Engineer: The target is a peptidase from a viral metagenome, possibly just one domain of it.

Target sequence: MQIVTKQGVWIAVVNDWFLWFCKCLDEVWERWGNTPTITSAADGKHMEGSFHYINQAWDLRVWGLRDPAAMAKDLKEKLEEDGNEWRVLFGDEWHRDHMHVEVHPK

Starting minibinder: MKTYEVMFLLSDFAKEEARKDPEFLAQLLKAAARMGKGSSEEDKEKYKRVLDRFKEKYGVKEEDVENLARFFNVSPERALLNVMIKRGGNEL

Modelled complex:
């Protein structure tokens, strides 16, 4: 199973955090039996100061996922194995229709 | 091979080549014709040699290149180079 990008997604930088994100995303989504889809990276319009604009955040499709809330929790746990703080946001007022992932390096 | 695994291999390959030749990335960017549309025949050949070395070293298949092209929404020819030219930070 391959990670898929939505049309128009712009991966502006392939940094080590992005590569780690892809690895963890693949492993977790595979366990749940879903294909992971990246829906935004550096593209689109986000708030000023958004981690998207510094290549430290990525959005994921949530529709069709087996259990988005559980998958978000699993993804955060896996991502944090690298020793950094990761935020995986889903289910609040601003993240109903997507999952937002960002890294806060130590 | 998974697309992120190809990206890891390309990143490692680029670091190795840059250590051997400090001008590697600059020459690669020039050959990829980002500065001008019509790369010279010499630049195209250097480009092809770099890509061929990568593919031979890691056993990368046409399907893997096609998957990477779809991931970045670029042509298959540019797919392998896209990772190397978009490598962030100061590791290269």
């Amino acid at each position: 199973m391959q990670i898929v990008t939505k049309q128009g997604v712009w991966i502006a930088v392939v940094n080590d955090w992005f590569l780690w994100f892809c690895k963890c995303l693949d492993e977790v989504w595979e366990r749940w039996g879903n294909t992971p889809t990246i829906t935004s990276a550096a593209d689109g319009k986000h708030m000023e100061g958004s981690f998207h604009y510094i290549n430290q955040a990525w959005d994921l499709r949530v529709w069709g996922l087996r259990d988005p809330a559980a998958m978000a929790k699993d993804l955060k746990e896996k991502l944090e194995e690298d020793g950094n703080e990761w935020r995986v946001l889903f289910g609040d007022e601003w993240h109903r229709d997507h999952m937002h992932v960002e890294v806060h390096p130590k | 091979m998974k697309t992120y695994e190809v990206m890891f291999l390309l990143s490692d390959f680029a670091k190795e080549e840059a250590r051997k030749d400090p001008e590697f990335l600059a020459q690669l960017l020039k050959a990829a014709a980002r500065m001008g549309k019509g790369s010279s025949e010499e630049d195209k050949e250097k480009y092809k040699r770099v890509l061929d070395r990568f593919k031979e070293k890691y056993g990368v298949k046409e399907e893997d290149v096609e998957n990477l092209a779809r991931f970045f929404n670029v042509s298959p020819e540019r797919a392998l180079l896209n990772v190397m030219i978009k490598r962030g930070g100061n590791e290269l």

Analyst: All structures and outcomes here are a model's predictions, plausible but never measured.

Engineer: Say we engineer p.Lys2Ser into the binder. Gain, loss, or no real change in binding?

Analyst: A large predicted loss. Lys2, in the binder's opening loop, forms salt bridges with the target's Asp26 and Glu30. Serine, short and uncharged, holds neither. The binder shifts and other contacts go too, suggesting that this charge pairing anchors it.

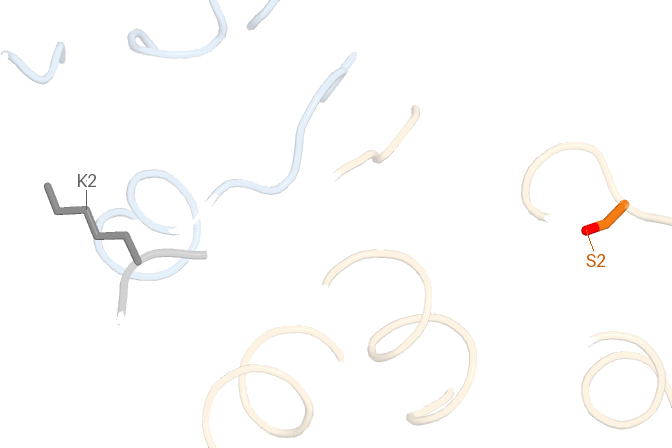
The p.Lys2Ser site, with the old binder overlaid on the new pose; close-ups show old side chains gray, new ones orange and nearby target residues, if any, blue. In every panel, a dashed line is a polar contact in that particular model; the description keeps to bonds found in a majority of the models.

Engineer: Does binding survive p.Phe8Arg intact?

Analyst: Yes, and it is predicted to improve, so this becomes the working design. Phe8, in the first helix, rests against the target's Leu19, which arginine only grazes. That hardly explains a gain, but elsewhere the binder's Met7, Phe71 and Lys86 pick up the target's Val14, Ile11 and Val13, respectively.

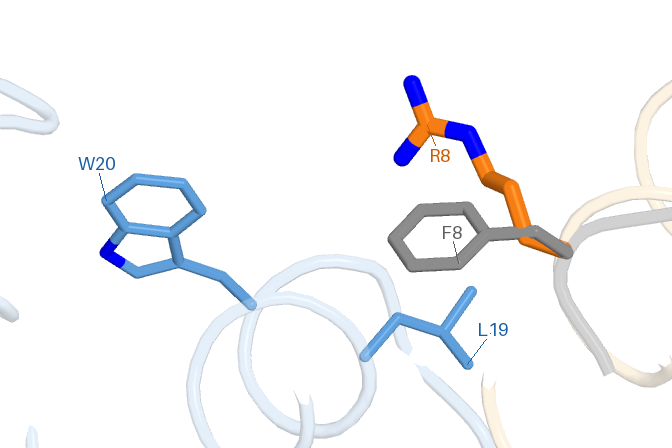
The p.Phe8Arg edit beside target Leu19 and Trp20.

Engineer: Compare p.Met7Lys with the working design: which binds more tightly?

Analyst: The working design, by a wide predicted margin. Met7 nestles among the target's Val14, Phe18 and Leu19. With lysine, the model finds no reliable placement for the binder, probably because burying a charge in that hydrophobic patch is costly.

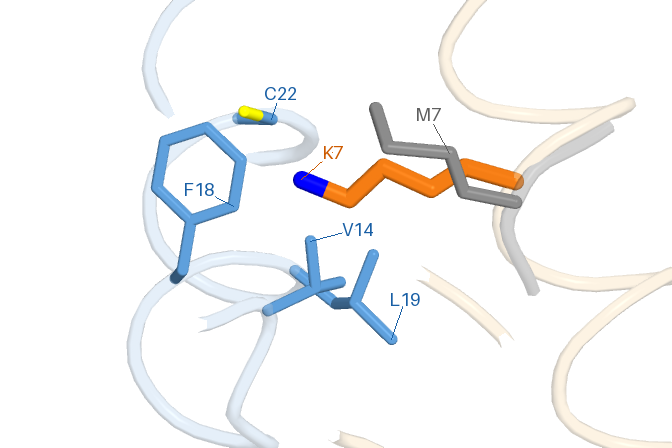
The p.Met7Lys edit, overlaid on the earlier pose, with target Val14, Phe18 and Leu19.

Engineer: How would p.Arg8Leu change engagement with the target?

Analyst: Predicted engagement is essentially unchanged. Leucine sits against the target's Leu19 more fully than arginine does, to no benefit, so that contact seems to matter little. Arg8 stays.

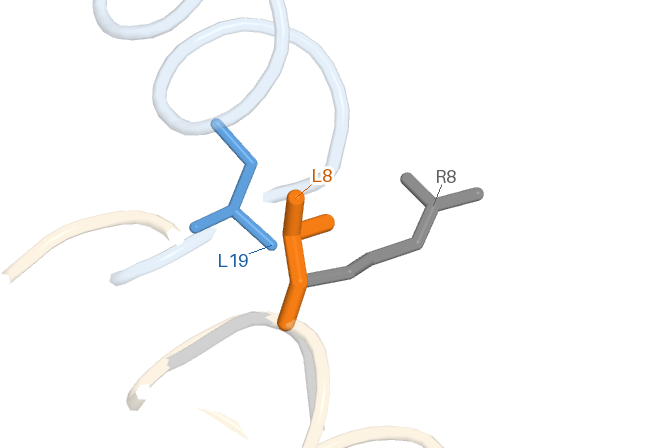
The p.Arg8Leu edit beside target Leu19.

Engineer: True or false: p.Phe71Tyr with p.Glu91Leu would cost some binding.

Analyst: True, the model predicts a loss. Phe71, in the fourth helix, touches the target's Ile3, Thr5, Ile11, Phe18 and Ile38. Tyrosine loses Ile38, and its hydroxyl may suit this greasy pocket poorly. Leu91 removes a negative charge near the target's Asp16, which sounds helpful, but the two effects cannot be separated.

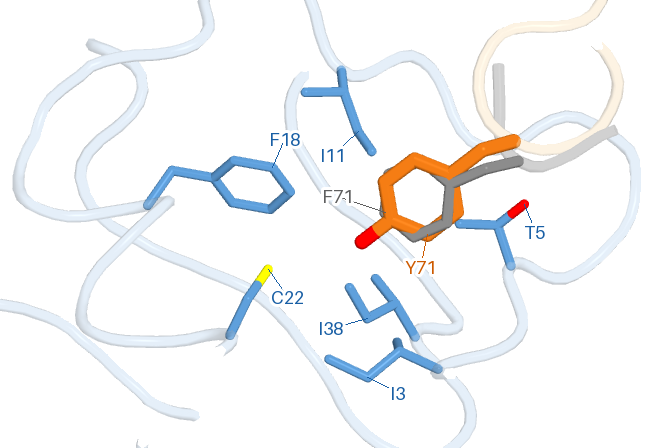
The p.Phe71Tyr edit among target Ile3, Thr5, Ile11, Phe18 and Ile38.

Engineer: Would the p.Lys86Met variant outcompete the working design?

Analyst: No, it is predicted to lose. Lys86, in the fifth helix, lies along the target's Ala12, Val13 and Val14 and hydrogen-bonds to the backbone of Ile11 and Val14. Methionine keeps the packing but neither bond, so lysine's polar tip probably matters alongside its length.

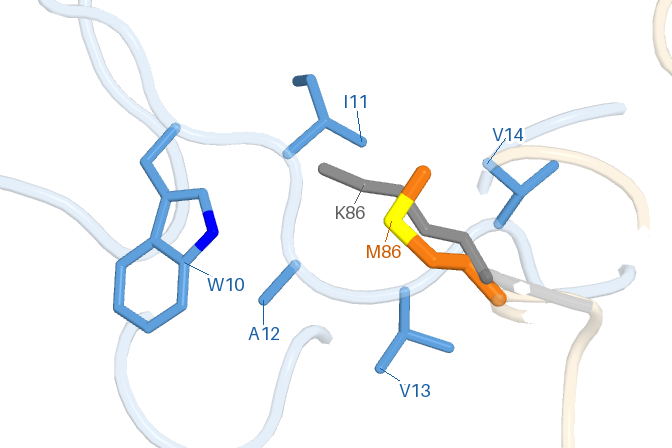
The p.Lys86Met edit along target Trp10 to Val14.

Engineer: Say we introduce p.Tyr4Arg and p.Arg87Tyr together. Gain, loss, or no real change?

Analyst: A large predicted loss, with no dependable binding arrangement. The binder's Tyr4 lay across the target's Cys22, Lys23 and Asp26. Its Arg87 paired with the target's Asp16 and hydrogen-bonded to the Val14 backbone. Losing either the ring or that salt bridge could be responsible.

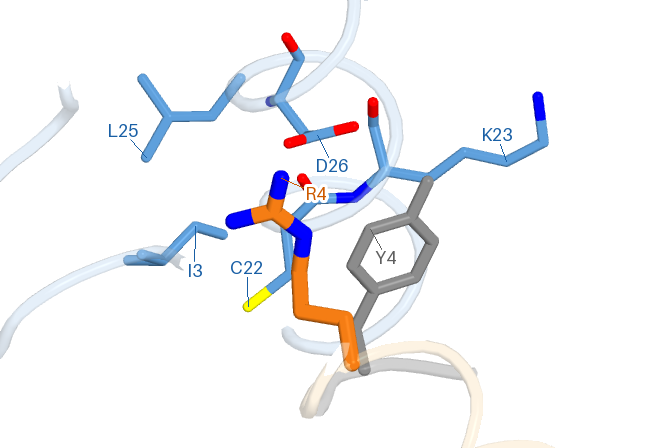
The p.Tyr4Arg edit, overlaid on the earlier pose, near target Cys22, Lys23 and Asp26.

Engineer: Does binding survive p.Phe72Val?

Analyst: Yes, about intact in the prediction. Phe72, in the fourth helix, covers the target's Ile11 and Val14, while the smaller valine makes no lasting contact. The ring appears dispensable, but with nothing gained, Phe72 stays.

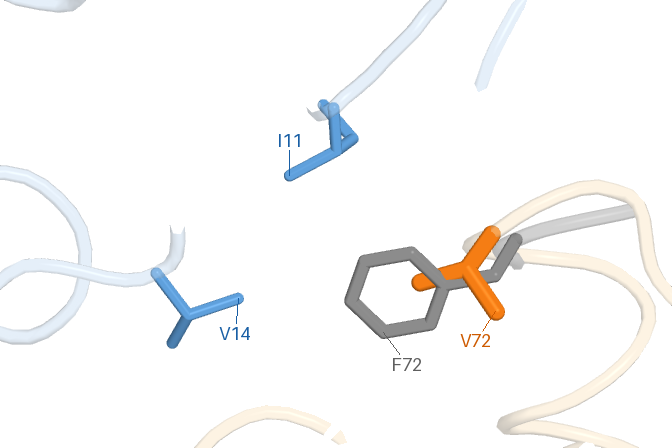
The p.Phe72Val edit near target Ile11 and Val14.

Engineer: Which binds more tightly, the working design or a variant with p.Ser11Ala and p.Gly38Asn?

Analyst: The variant is predicted to, and both edits carry forward. Neither binder position keeps contact with the target, before or after. Alanine may stabilize the first helix, or asparagine may restrain its loop, but the contacts neither explain the gain nor single out an edit.

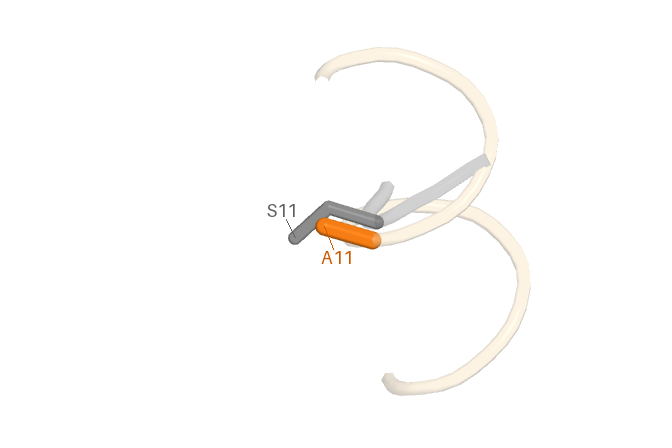
The p.Ser11Ala site, with no target residue close enough to draw.

Engineer: How would p.Thr3Ile with p.Met7Ala change engagement?

Analyst: They weaken it in the model. Ile3 keeps the binder's backbone hydrogen bond to the target's Gln2 but loses the one from threonine's hydroxyl. Ala7 only brushes the target's Leu19, abandoning Val14 and Phe18. Either change could account for the drop.

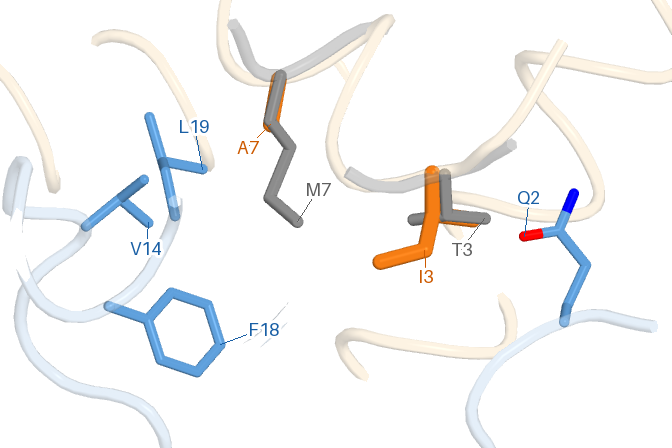
The p.Met7Ala and p.Thr3Ile edits with target Gln2, Val14, Phe18 and Leu19.

Engineer: True or false: p.Tyr58His would cost some binding.

Analyst: False, predicted binding is retained. Position 58, in the binder's third helix, has no regular contact with the target as either residue. The working design keeps tyrosine.

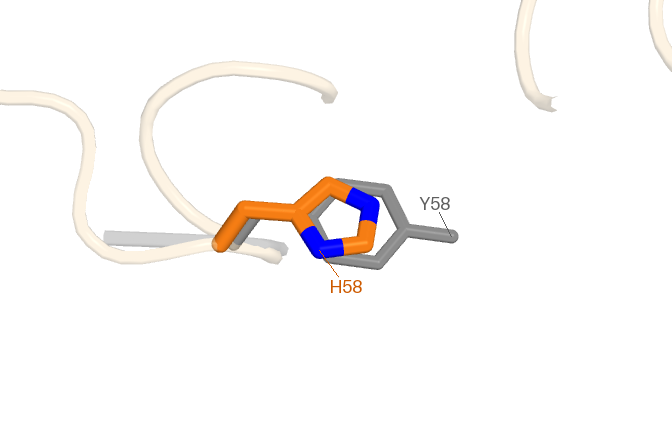
The p.Tyr58His site, with no target residue close enough to draw.

Engineer: Would p.Ser39Ile outcompete the working design?

Analyst: Yes, plausibly: it is predicted to bind better and becomes the working design. Neither serine nor isoleucine engages the target from this binder loop. Small contact changes elsewhere offer no clear explanation, so the effect may be indirect, through the binder's own shape.

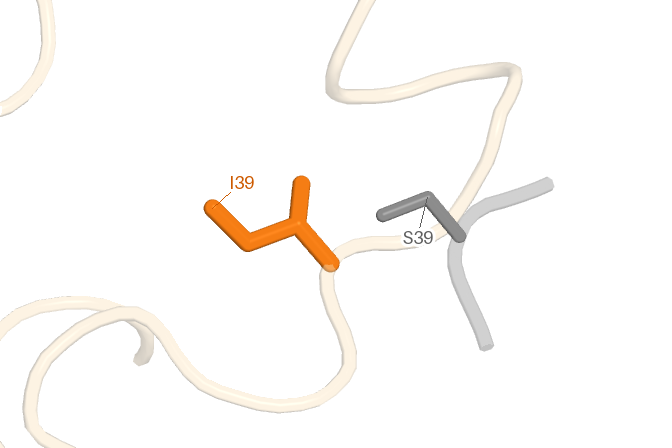
The p.Ser39Ile site, with the old binder overlaid on the new pose and no target residue close enough to draw.

Engineer: Say we make p.Tyr4Phe. Gain, loss, or no real change?

Analyst: No real change is predicted. Phenylalanine covers the same target residues, Cys22, Lys23 and Asp26, suggesting that the hydroxyl adds little. Tyr4 remains.

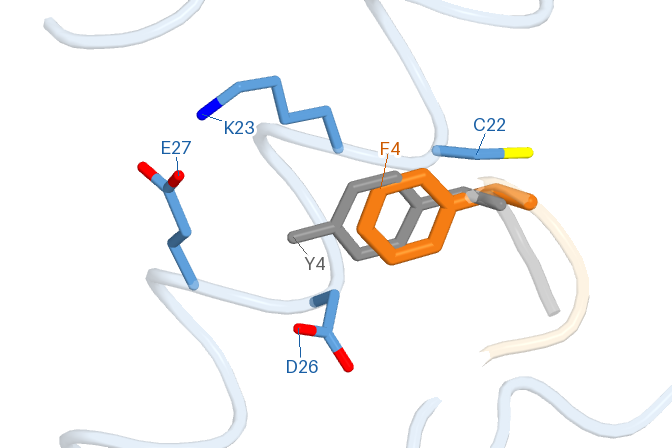
The p.Tyr4Phe edit against target Cys22, Lys23, Asp26 and Glu27.

Engineer: Does binding survive p.Phe71Ile together with p.Lys86Met?

Analyst: No, it weakens greatly in the model. Of the target side chains around Phe71, isoleucine reaches only Ile3, though the backbone bond to Thr5 persists. Met86 again lacks the bond to the target's Ile11. That edit alone hurt less in an earlier design, so the underfilled pocket probably adds to the damage.

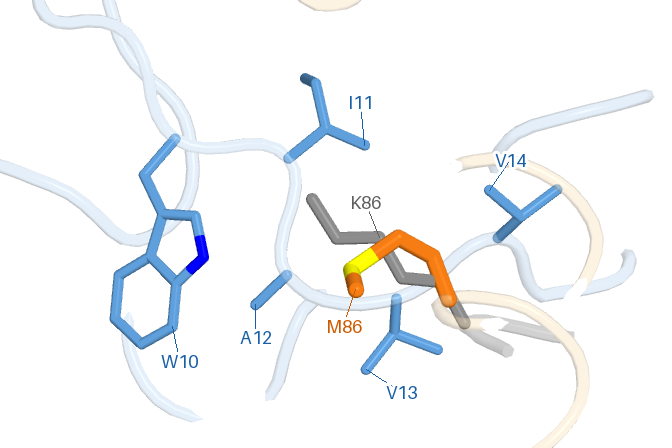
The p.Lys86Met edit along target Trp10 to Val14.

Engineer: Compare the working design with p.Arg8Lys plus p.Phe72Asn: which binds more tightly?

Analyst: The working design, predicted to be far ahead. By now Arg8 forms a salt bridge with the target's Asp16, which Lys8 misses while still touching Leu19. Asn72 loses the target's Val14 and scarcely reaches Ile11. Both positions earlier tolerated aliphatic replacements, so a polar amide beside hydrophobic residues may be the trouble, but neither edit is isolated.

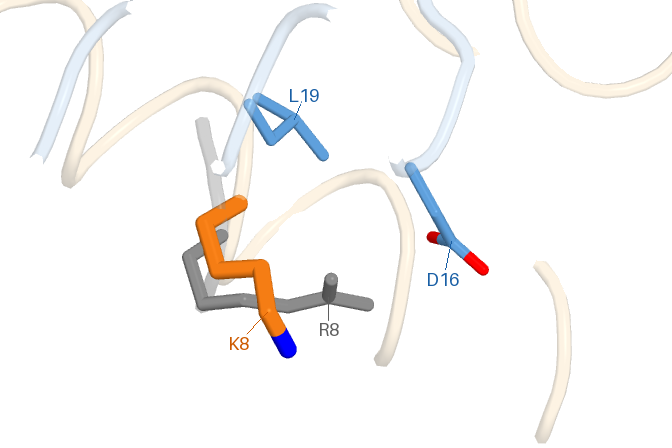
The p.Arg8Lys edit near target Asp16 and Leu19.

Engineer: How would p.Tyr4Leu change engagement?

Analyst: It is predicted to weaken it. Leucine keeps the target's Cys22 and Lys23 but loses Asp26, and the binder's Met1, Lys2 and Met7 each shed a contact. Since phenylalanine is tolerated, a broad aromatic ring seems to suit this stretch of target helix.

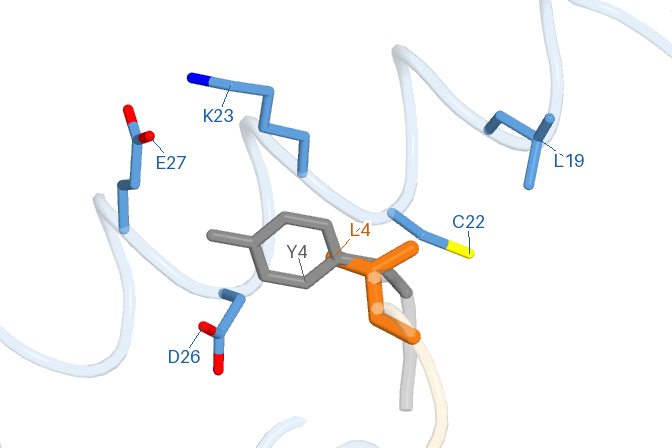
The p.Tyr4Leu edit near target Cys22, Lys23 and Asp26.

Engineer: True or false: p.Lys2Leu with p.Phe72Met would cost some binding.

Analyst: True, and the predicted loss is large. Leu2 gives up the salt bridges to the target's Asp26 and Glu30, settling against its Met1 and Gln2 as the binder shifts. Met72 keeps phenylalanine's contacts. The resemblance to p.Lys2Ser points to the missing charge, without clearing Met72.

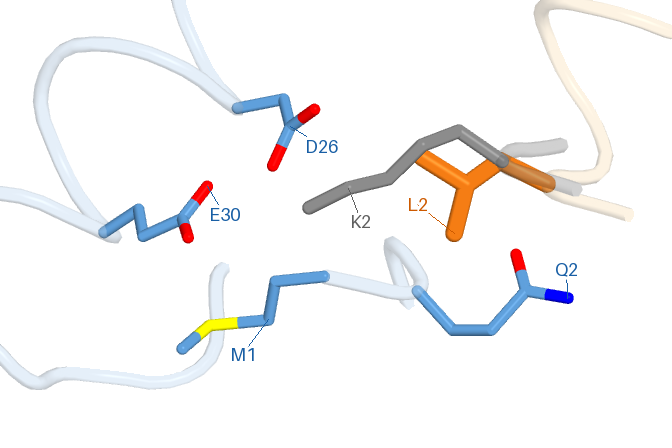
The p.Lys2Leu edit with target Met1, Gln2, Asp26 and Glu30.

Engineer: Would p.Asn90Gln outcompete the working design?

Analyst: Plausibly not; they look evenly matched in the model. In the binder's fifth helix, the longer amide trades contact with the target's Val13 for Asn15, apparently an even exchange. Asn90 stays.

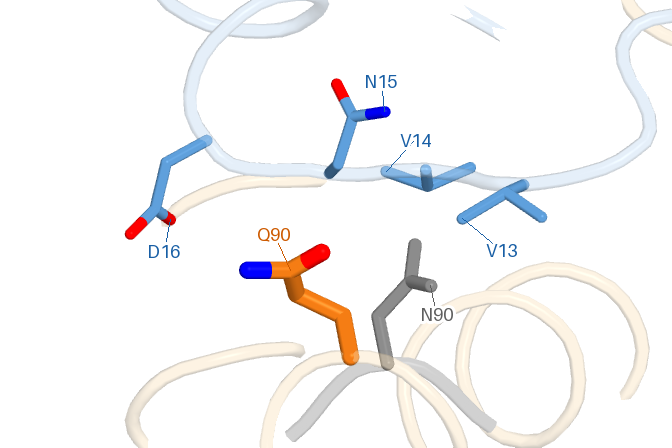
The p.Asn90Gln edit near target Val13 and Asn15.

Engineer: Which design is best overall?

Analyst: The one carrying p.Phe8Arg, p.Ser11Ala, p.Gly38Asn and p.Ser39Ile. It is predicted to bind far better than the start, with a confidently modelled interface.

Final sequence: MKTYEVMRLLADFAKEEARKDPEFLAQLLKAAARMGKNISEEDKEKYKRVLDRFKEKYGVKEEDVENLARFFNVSPERALLNVMIKRGGNEL

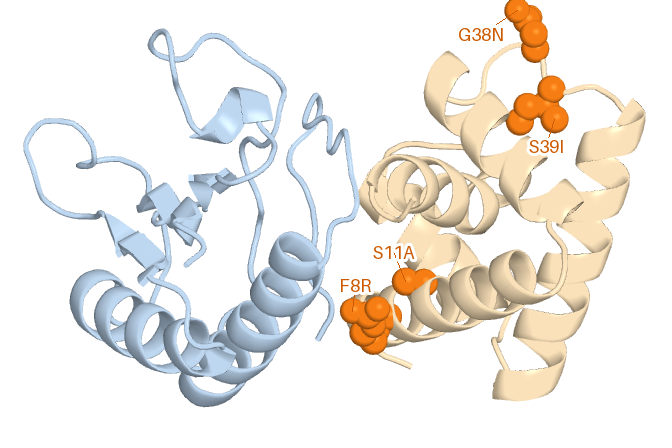
The final complex, with the target pale blue, the binder pale orange and side chains that differ from the start as orange spheres.

Engineer: So what does this target want from a binder?

Analyst: Along the target's helix, the predictions favor a positive charge at binder position 2 for Asp26 and Glu30, an aromatic ring at 4 over Cys22 and Lys23, and a long hydrophobic side chain at 7 against Phe18 and Leu19. They favor phenylalanine at 71 in the pocket lined by the target's Ile3, Ile11, Phe18 and Ile38, and lysine at 86 to hydrogen-bond to the backbone of the target's loop. Thr3 and Arg87 add polar contacts that look worth keeping, though neither is changed alone.

Binder positions 8, 72 and 90 allow some variation, and the edits at 11, 38 and 39 suggest that gains can come from outside the interface. The predictions argue against removing the charge at 2, burying one at 7, or replacing the ring at 4 or the lysine at 86 with a nonpolar chain. Less certainly, they disfavor a smaller or hydroxylated side chain at 71 and a polar one at 72.